# Substitutions in a nanobody against sporulation protein YqfC

The target is the sporulation protein YqfC from Ferroacidibacillus organovorans, or possibly one domain of it. The binder is a 115-residue nanobody (VHH).

Target sequence: MRRTWRERTERFAGDVLQIPKDTLSRLPRVTLIKDMQAVVENYTGIRSYGSQEICIAFVDQELVLQGEGMEIRSIYPEEIVIEGRILATAWRN

Starting nanobody: QVQLQESGGGLVQPGGSLRLSCAASGSISSFNRIGWYRQPPGKQREWVATILSNGIPLYADSVKGRFAISRDNAKNTVYLQMNDLKPEDTAVYYCNAGRGSDNSWGQGTQVTVSS

This is the structural model for those sequences.
Amino acid sequence: MRRTWRERTERFAGDVLQIPKDTLSRLPRVTLIKDMQAVVENYTGIRSYGSQEICIAFVDQELVLQGEGMEIRSIYPEEIVIEGRILATAWRN
Amino acid sequence: QVQLQESGGGLVQPGGSLRLSCAASGSISSFNRIGWYRQPPGKQREWVATILSNGIPLYADSVKGRFAISRDNAKNTVYLQMNDLKPEDTAVYYCNAGRGSDNSWGQGTQVTVSS
């Protein structure tokens, strides 16, 4: 289980924004490292997968990643790591 | 809650093959994600392969080209065909299935690759 960056984000947001920390740990979360990596947390499924478009499901939303040469590098119950060239992200209801 | 039962593990020589099975107590067509993980001796559990609901298989880099995941919805079973096995594939292999935030783990089956 990877916890380092998730734990830092939860503490910062909870302390500064006055959102309950338990609520923040369950929210849909996408962490981008430049255009090279996306870490997607608290997803409910993977709707579609291709090198130019990946669609990740959440409870009431979908996350669409558009890019080039994208690959899912790992899938864990709580997180998906995607690498490649990530050009755009969009949320859909 | 679904129960998962792995089988097919064993001792095999390098270059050999094994086929793992993961039988579910309920319909696997309802799961958003179902796949295999492994825990090598003294290491953390790591992702191996996932099969999506539409049948698309996904693999960790270390097993691409050697392992094949498939499923049989009528039998509520997911398979992992492991070919060209190497000593580094030695691990306890676990099945995991999930729908939304819920997920289930099997008890694991031992795979040992040794000459």

The site covers two target strands, T44 to Y49 and I72 to Y76, and neighbouring loop residues such as Y43 and P77. Initially, the nanobody's framework residues Y37 and W47 hydrogen-bond to the second strand, and its D61 forms a salt bridge with target R73.

Every structure and effect described here is computed rather than measured. Numbering is sequential along each chain, with no antibody scheme, and all substitutions are in the binder. Each design is built on, and compared with, the best design so far.

## Design 1: T50A

The call for T50A is that predicted binding is flat. In CDR2, threonine rests against target I75, while alanine only grazes it, suggesting that this contact contributes little. The starting design stays.

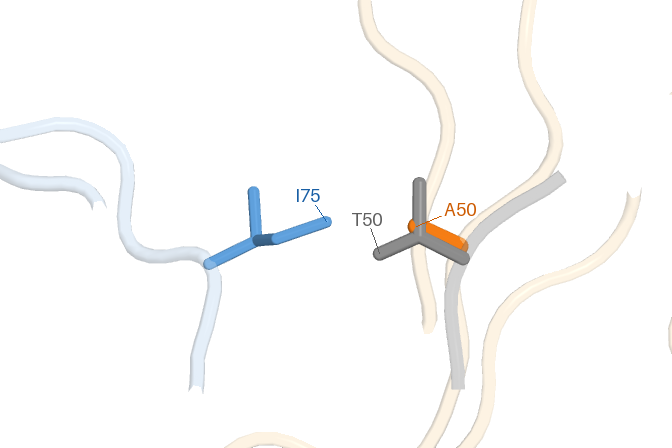
T50A beside target I75, with the old side chain gray, the new one orange and target residues blue. In every panel, a dashed line is a polar contact in that particular model; a bond that most other predictions lack is treated as absent in the text.

## Design 2: R33G+L58S

Against the starting design, R33G+L58S loses heavily on predicted affinity. R33 in CDR1 lies against target Y43 and P77, and L58 in CDR2 against target Y49 and I75. The variant cannot be placed reliably, plausibly because both substitutions strip away packing surface.

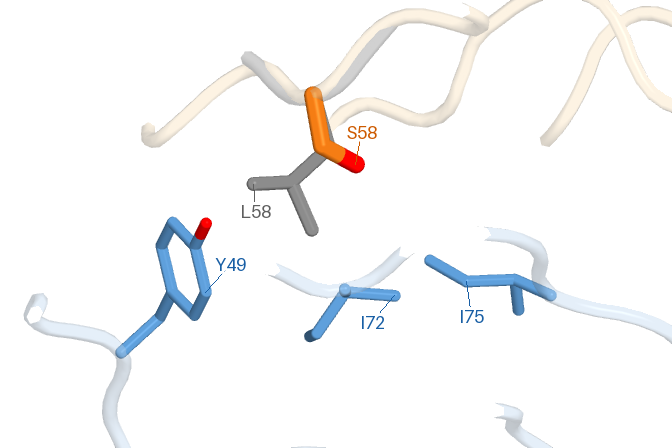
L58S overlaid on the earlier pose, near target Y49, I72 and I75.

## Design 3: G100R

G100R is expected to bind about as well as the start. The CDR3 glycine skims target Y43 and T44, whereas the arginine, in a different pose, skims target G69 and E71. Neither makes a substantial contact, and the glycine stays.

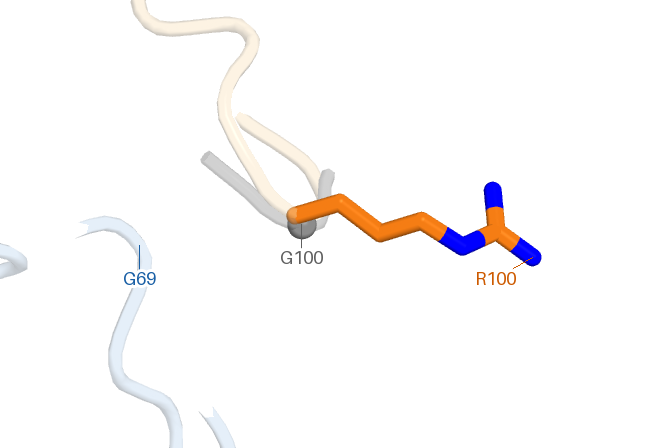
G100R near target G69, with the old binder overlaid on the new pose.

## Design 4: R33W+N96Y+N103F

R33W+N96Y+N103F is predicted to weaken binding. W33 adds target I75 and Y76 to the arginine's partners. In CDR3, Y96 presses on target P77, which the asparagine only brushed, but F103 loses its predecessor's contact with that proline. Extra aromatic surface does not guarantee a better fit.

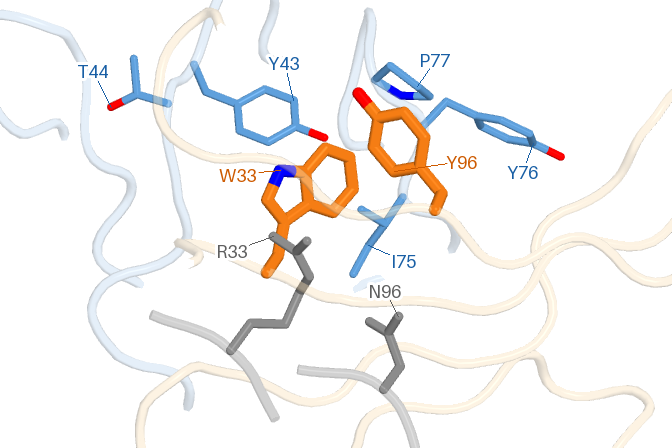
R33W and N96Y among target Y43, I75, Y76 and P77.

## Design 5: L58Y

For L58Y, predicted binding is down. Tyrosine keeps the leucine's contacts with target Y49 and I75 and also reaches I72, so the contacts alone do not explain the loss. Its hydroxyl may be poorly accommodated in this largely nonpolar patch.

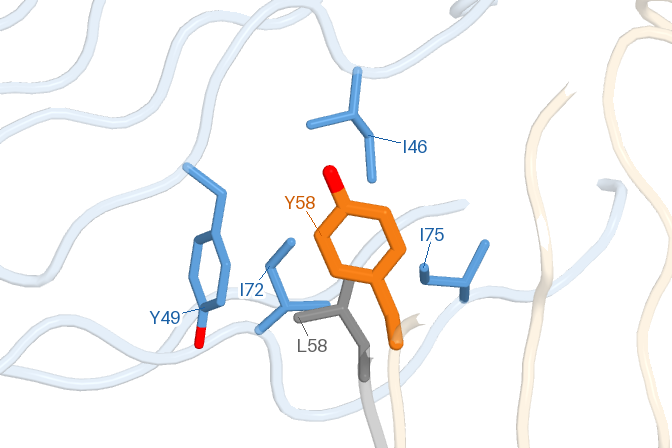
L58Y beside target I46, Y49, I72 and I75.

## Design 6: R33D+N103Y

R33D+N103Y falls far behind the start in predicted affinity, and no dependable pose emerges. Both original residues touch target P77. A short, negatively charged aspartate is probably a poor replacement for arginine's long chain, although the tyrosine may share the blame.

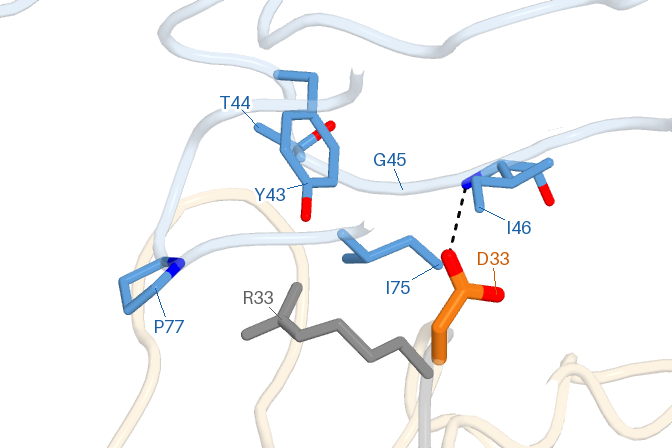
R33D near target Y43, I46, I75 and P77.

## Design 7: N103R

The N103R variant is expected to bind less well. Position 103 leaves target P77 for E78, where the arginine makes contact without forming a salt bridge. Giving up the proline may cost more than the nearby opposite charge repays.

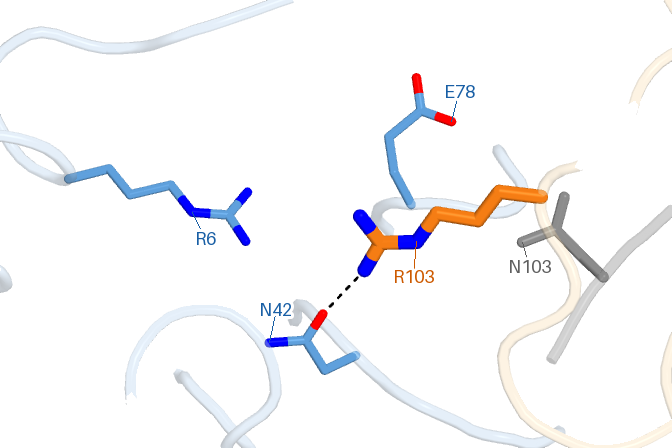
N103R near target R6, N42 and E78, with the old binder overlaid on the new pose.

## Design 8: T50V+G100Y+N103Y

The computation has T50V+G100Y+N103Y weakening binding. V50 and Y103 keep their respective target partners, I75 and P77, and Y100 settles against target T44. New hydrogen bonds to the target backbone appear, but binder N32 loses T44 and the D61 salt bridge to target R73 breaks, which may outweigh the gains.

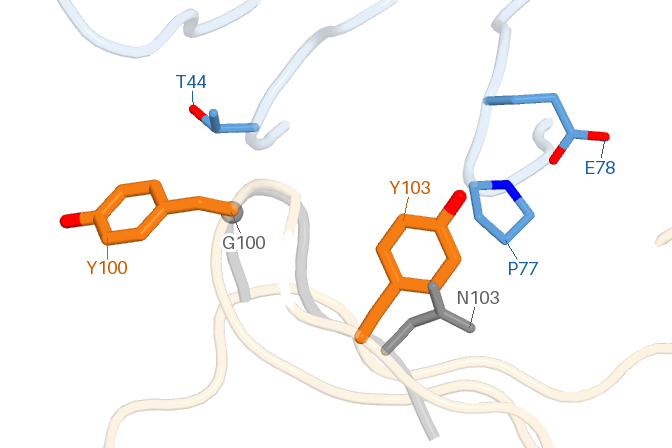
G100Y and N103Y near target T44, P77 and E78.

## Design 9: R33I+L52K+G100L

For R33I+L52K+G100L, predicted binding is sharply down, and the placement is too uncertain to give contacts. Lysine puts a charge where CDR2's L52 meets hydrophobic target I46. That is one plausible cause, but the changes at 33 and 100 cannot be separated from it.

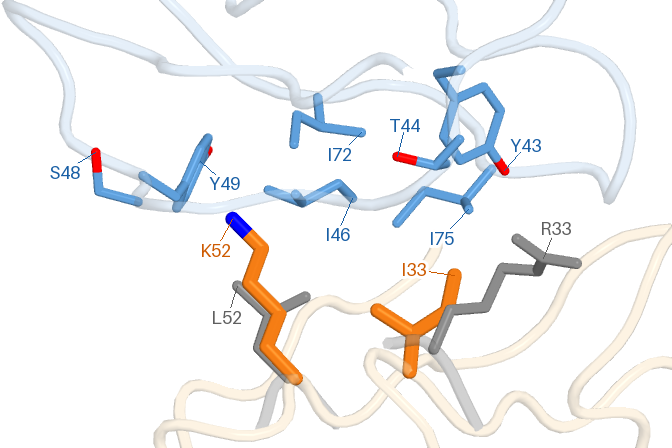
R33I and L52K overlaid on the earlier pose, near target Y43, I46 and I75.

## Design 10: R33G+L52I

Against the start, R33G+L52I loses badly on predicted affinity, again without a reliable pose. Isoleucine preserves the nonpolar character facing target I46, so suspicion falls mainly on glycine, which removes the side chain covering target Y43 and P77. Neither is tested alone.

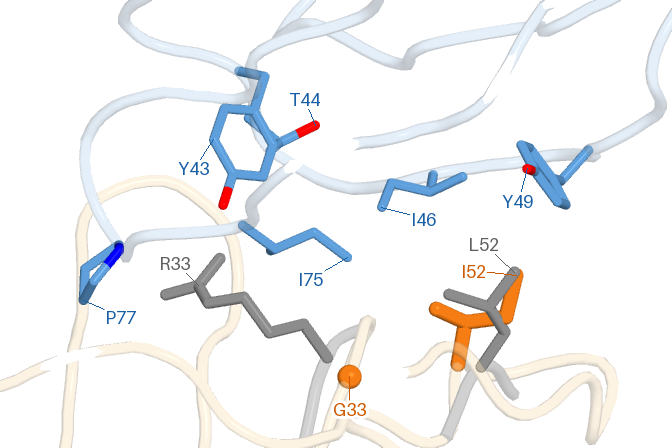
L52I and R33G overlaid on the earlier pose, near target Y43, I46 and P77.

## Design 11: R33L

R33L is expected to bind the target better. Leucine keeps target Y43 and exchanges P77 for I46, while binder N32 trades its contact with T44 for a hydrogen bond to the target I46 backbone. Leucine's shape seems to suit these nonpolar neighbours, and a positive charge appears dispensable. R33L is carried forward.

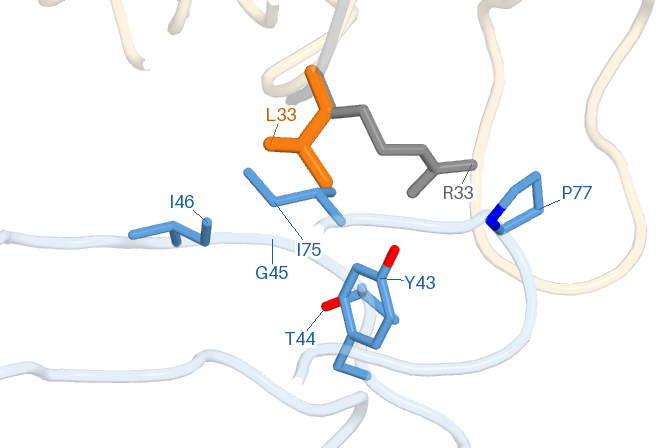
R33L among target Y43, I46, I75 and P77.

## Design 12: L58F+N103W

L58F+N103W is predicted to strengthen binding. F58 adds target I72 to Y49 and I75, as tyrosine did, but carries no hydroxyl. W103 keeps target P77 and extends to Y43. Either ring could supply the gain, and both join L33 in the best design so far.

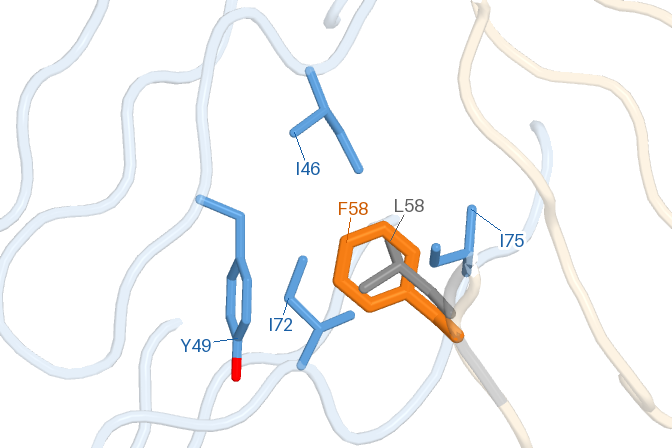
L58F beside target I46, Y49, I72 and I75.

## Design 13: L33R+L52F+F58L

The call for L33R+L52F+F58L is no real change in predicted binding. R33 gives up target I46 but hydrogen-bonds to Y43 and the P77 backbone. F52 spreads from target I46 onto G45 and I75, while L58 lets go of I72. Gains and losses may cancel, and design 12 stays.

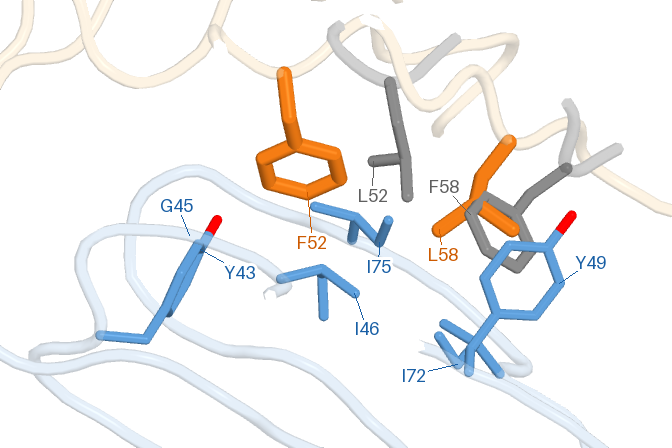
F58L and L52F near target G45, I46, Y49, I72 and I75.

## Design 14: L33H+F58W+N96L

Against design 12, L33H+F58W+N96L is far weaker in predicted affinity. H33 leaves target Y43 and I46 for P77, which L96 now also presses on, and W58 swaps target I72 for I46. The pose shifts, breaking binder W47's hydrogen bond to target Y76 and the D61 salt bridge. The new shapes may be displacing these framework contacts.

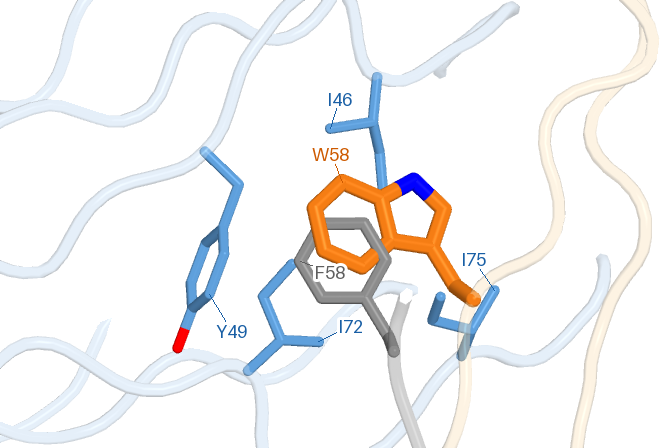
F58W beside target I46, Y49, I72 and I75.

## Design 15: L33R+L52F+P57I

L33R+L52F+P57I is expected to bind more tightly. R33 keeps target Y43, releases I46 and hydrogen-bonds to the T44 backbone. F52 again covers target G45, I46 and I75, and binder N54 and W47 gain hydrogen bonds to the target backbone.

Neither proline nor isoleucine at CDR2 position 57 touches the target consistently. This design differs from design 13 only in having F58 and I57, so its advantage may come from the ring, an indirect effect of replacing proline, or both. All three substitutions are carried forward.

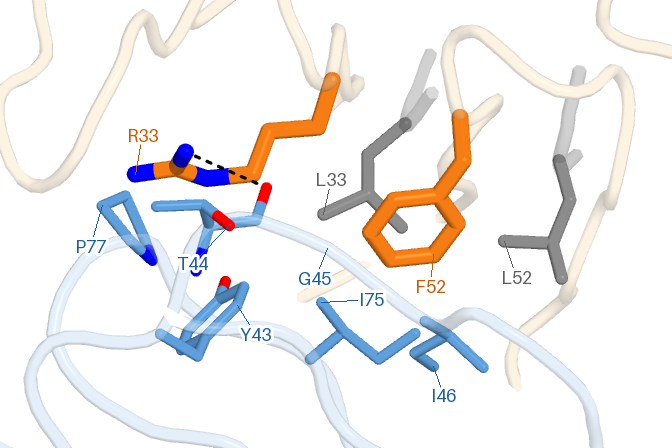
L33R and L52F among target Y43, T44, G45, I46 and I75.

## Design 16: F52G+I56L+D102E

F52G+I56L+D102E is predicted to weaken binding greatly. G52 loses all of the ring's contacts, and in CDR2, L56 touches target S48 instead of Y49. In CDR3, E102 drops the aspartate's salt bridge with target R26 despite having the same charge. The pose shifts, and any of these losses could contribute.

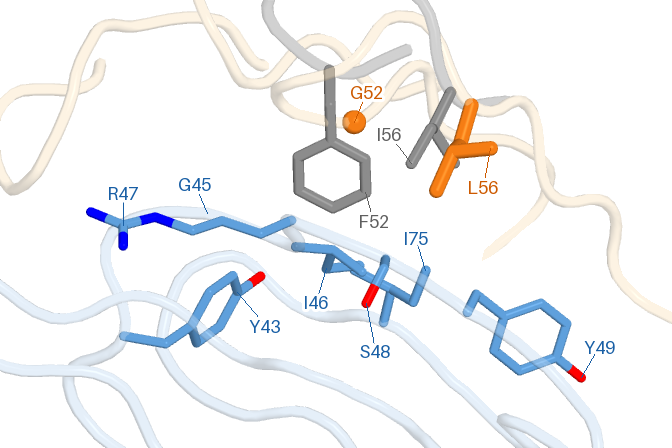
I56L and F52G near target G45, I46, S48, Y49 and I75.

## Design 17: F52Y

For F52Y, predicted binding is steeply down. Tyrosine retains target G45, I46 and I75 and even hydrogen-bonds to Y43. However, the pose shifts, and binder W47 loses its hydrogen bond to target I75, I56 leaves target Y49, and S101 leaves target N42. Accommodating one hydroxyl seems to disturb the wider interface.

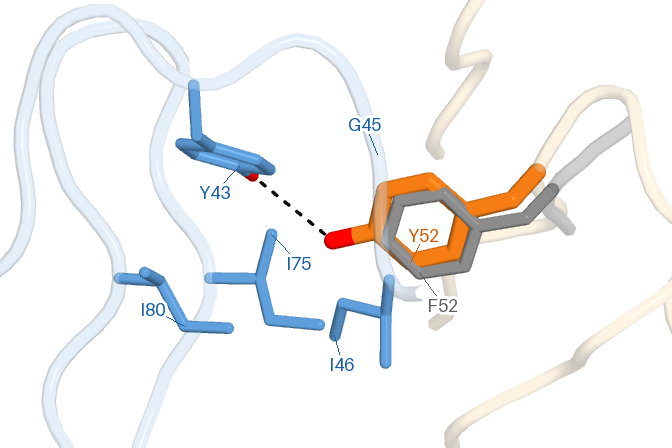
F52Y among target Y43, G45, I46 and I75.

## Design 18: F52L+F58L+S101L

Against design 15, F52L+F58L+S101L ties on predicted affinity. L52 retains only target I46, and L58 keeps target Y49, I72 and I75 but loses I46. In CDR3, L101 adds target R26 and V59 to the serine's N42 contact, perhaps compensating for the smaller CDR2 side chains. Design 15 stays.

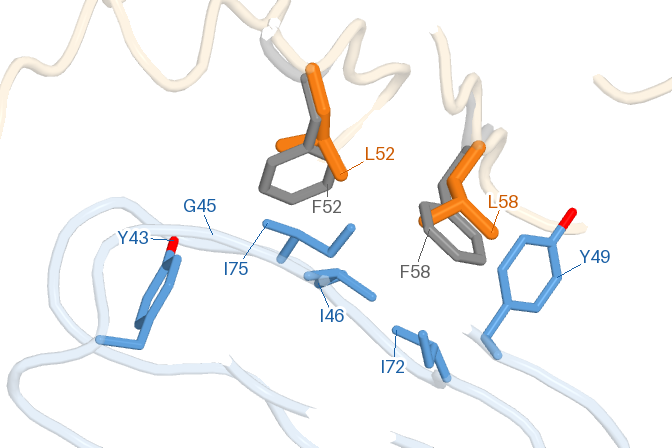
F58L and F52L near target I46, Y49, I72 and I75.

## Design 19: S101G+D102S+W103D

S101G+D102S+W103D is expected to bind far less well, and no credible pose is found. The original CDR3 residues meet target N42, R26, and P77 with E78, respectively. The variant removes a salt-bridge partner and replaces a large ring with an acid that may repel E78.

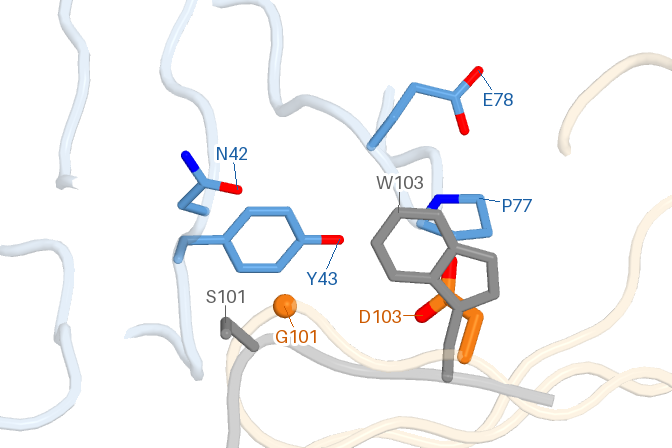
S101G and W103D overlaid on the earlier pose, near target N42, Y43, P77 and E78.

## The resulting design

Design 15 is the best overall, with a confidently modelled interface and much stronger predicted binding than the start. It carries L52F+P57I+L58F+N103W, with position 33 back at arginine.

Final sequence: QVQLQESGGGLVQPGGSLRLSCAASGSISSFNRIGWYRQPPGKQREWVATIFSNGIIFYADSVKGRFAISRDNAKNTVYLQMNDLKPEDTAVYYCNAGRGSDWSWGQGTQVTVSS

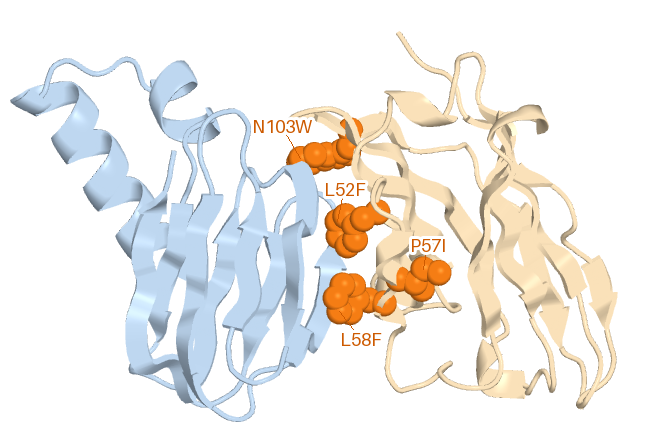
The final complex, with the target pale blue, the binder pale orange and side chains that differ from the start as orange spheres.

## What the target wants from a binder

The predictions favor nonpolar cover over target I46, Y49, I72 and I75. Phenylalanine at binder positions 52 and 58 provides it, and leucines are workable in some combinations. Avoid tyrosine at either position, since each weakens predicted binding on its own.

At binder position 33, they favor arginine or leucine against target Y43. Every other residue tried there belongs to a design predicted to be weaker, though always alongside other substitutions. In CDR3, the favored arrangement has W103 against target P77 and D102 paired with target R26. Arginine at 103 is disfavored, as is the combined shrinking of residues 101 to 103.

Binder Y37, W47, D61 and W105 are never varied, but they hold the target's R73 to P77 stretch in the final model. The predictions favor packing that preserves these framework contacts, and added contacts or hydrogen bonds bring no gain when they come with a displaced pose.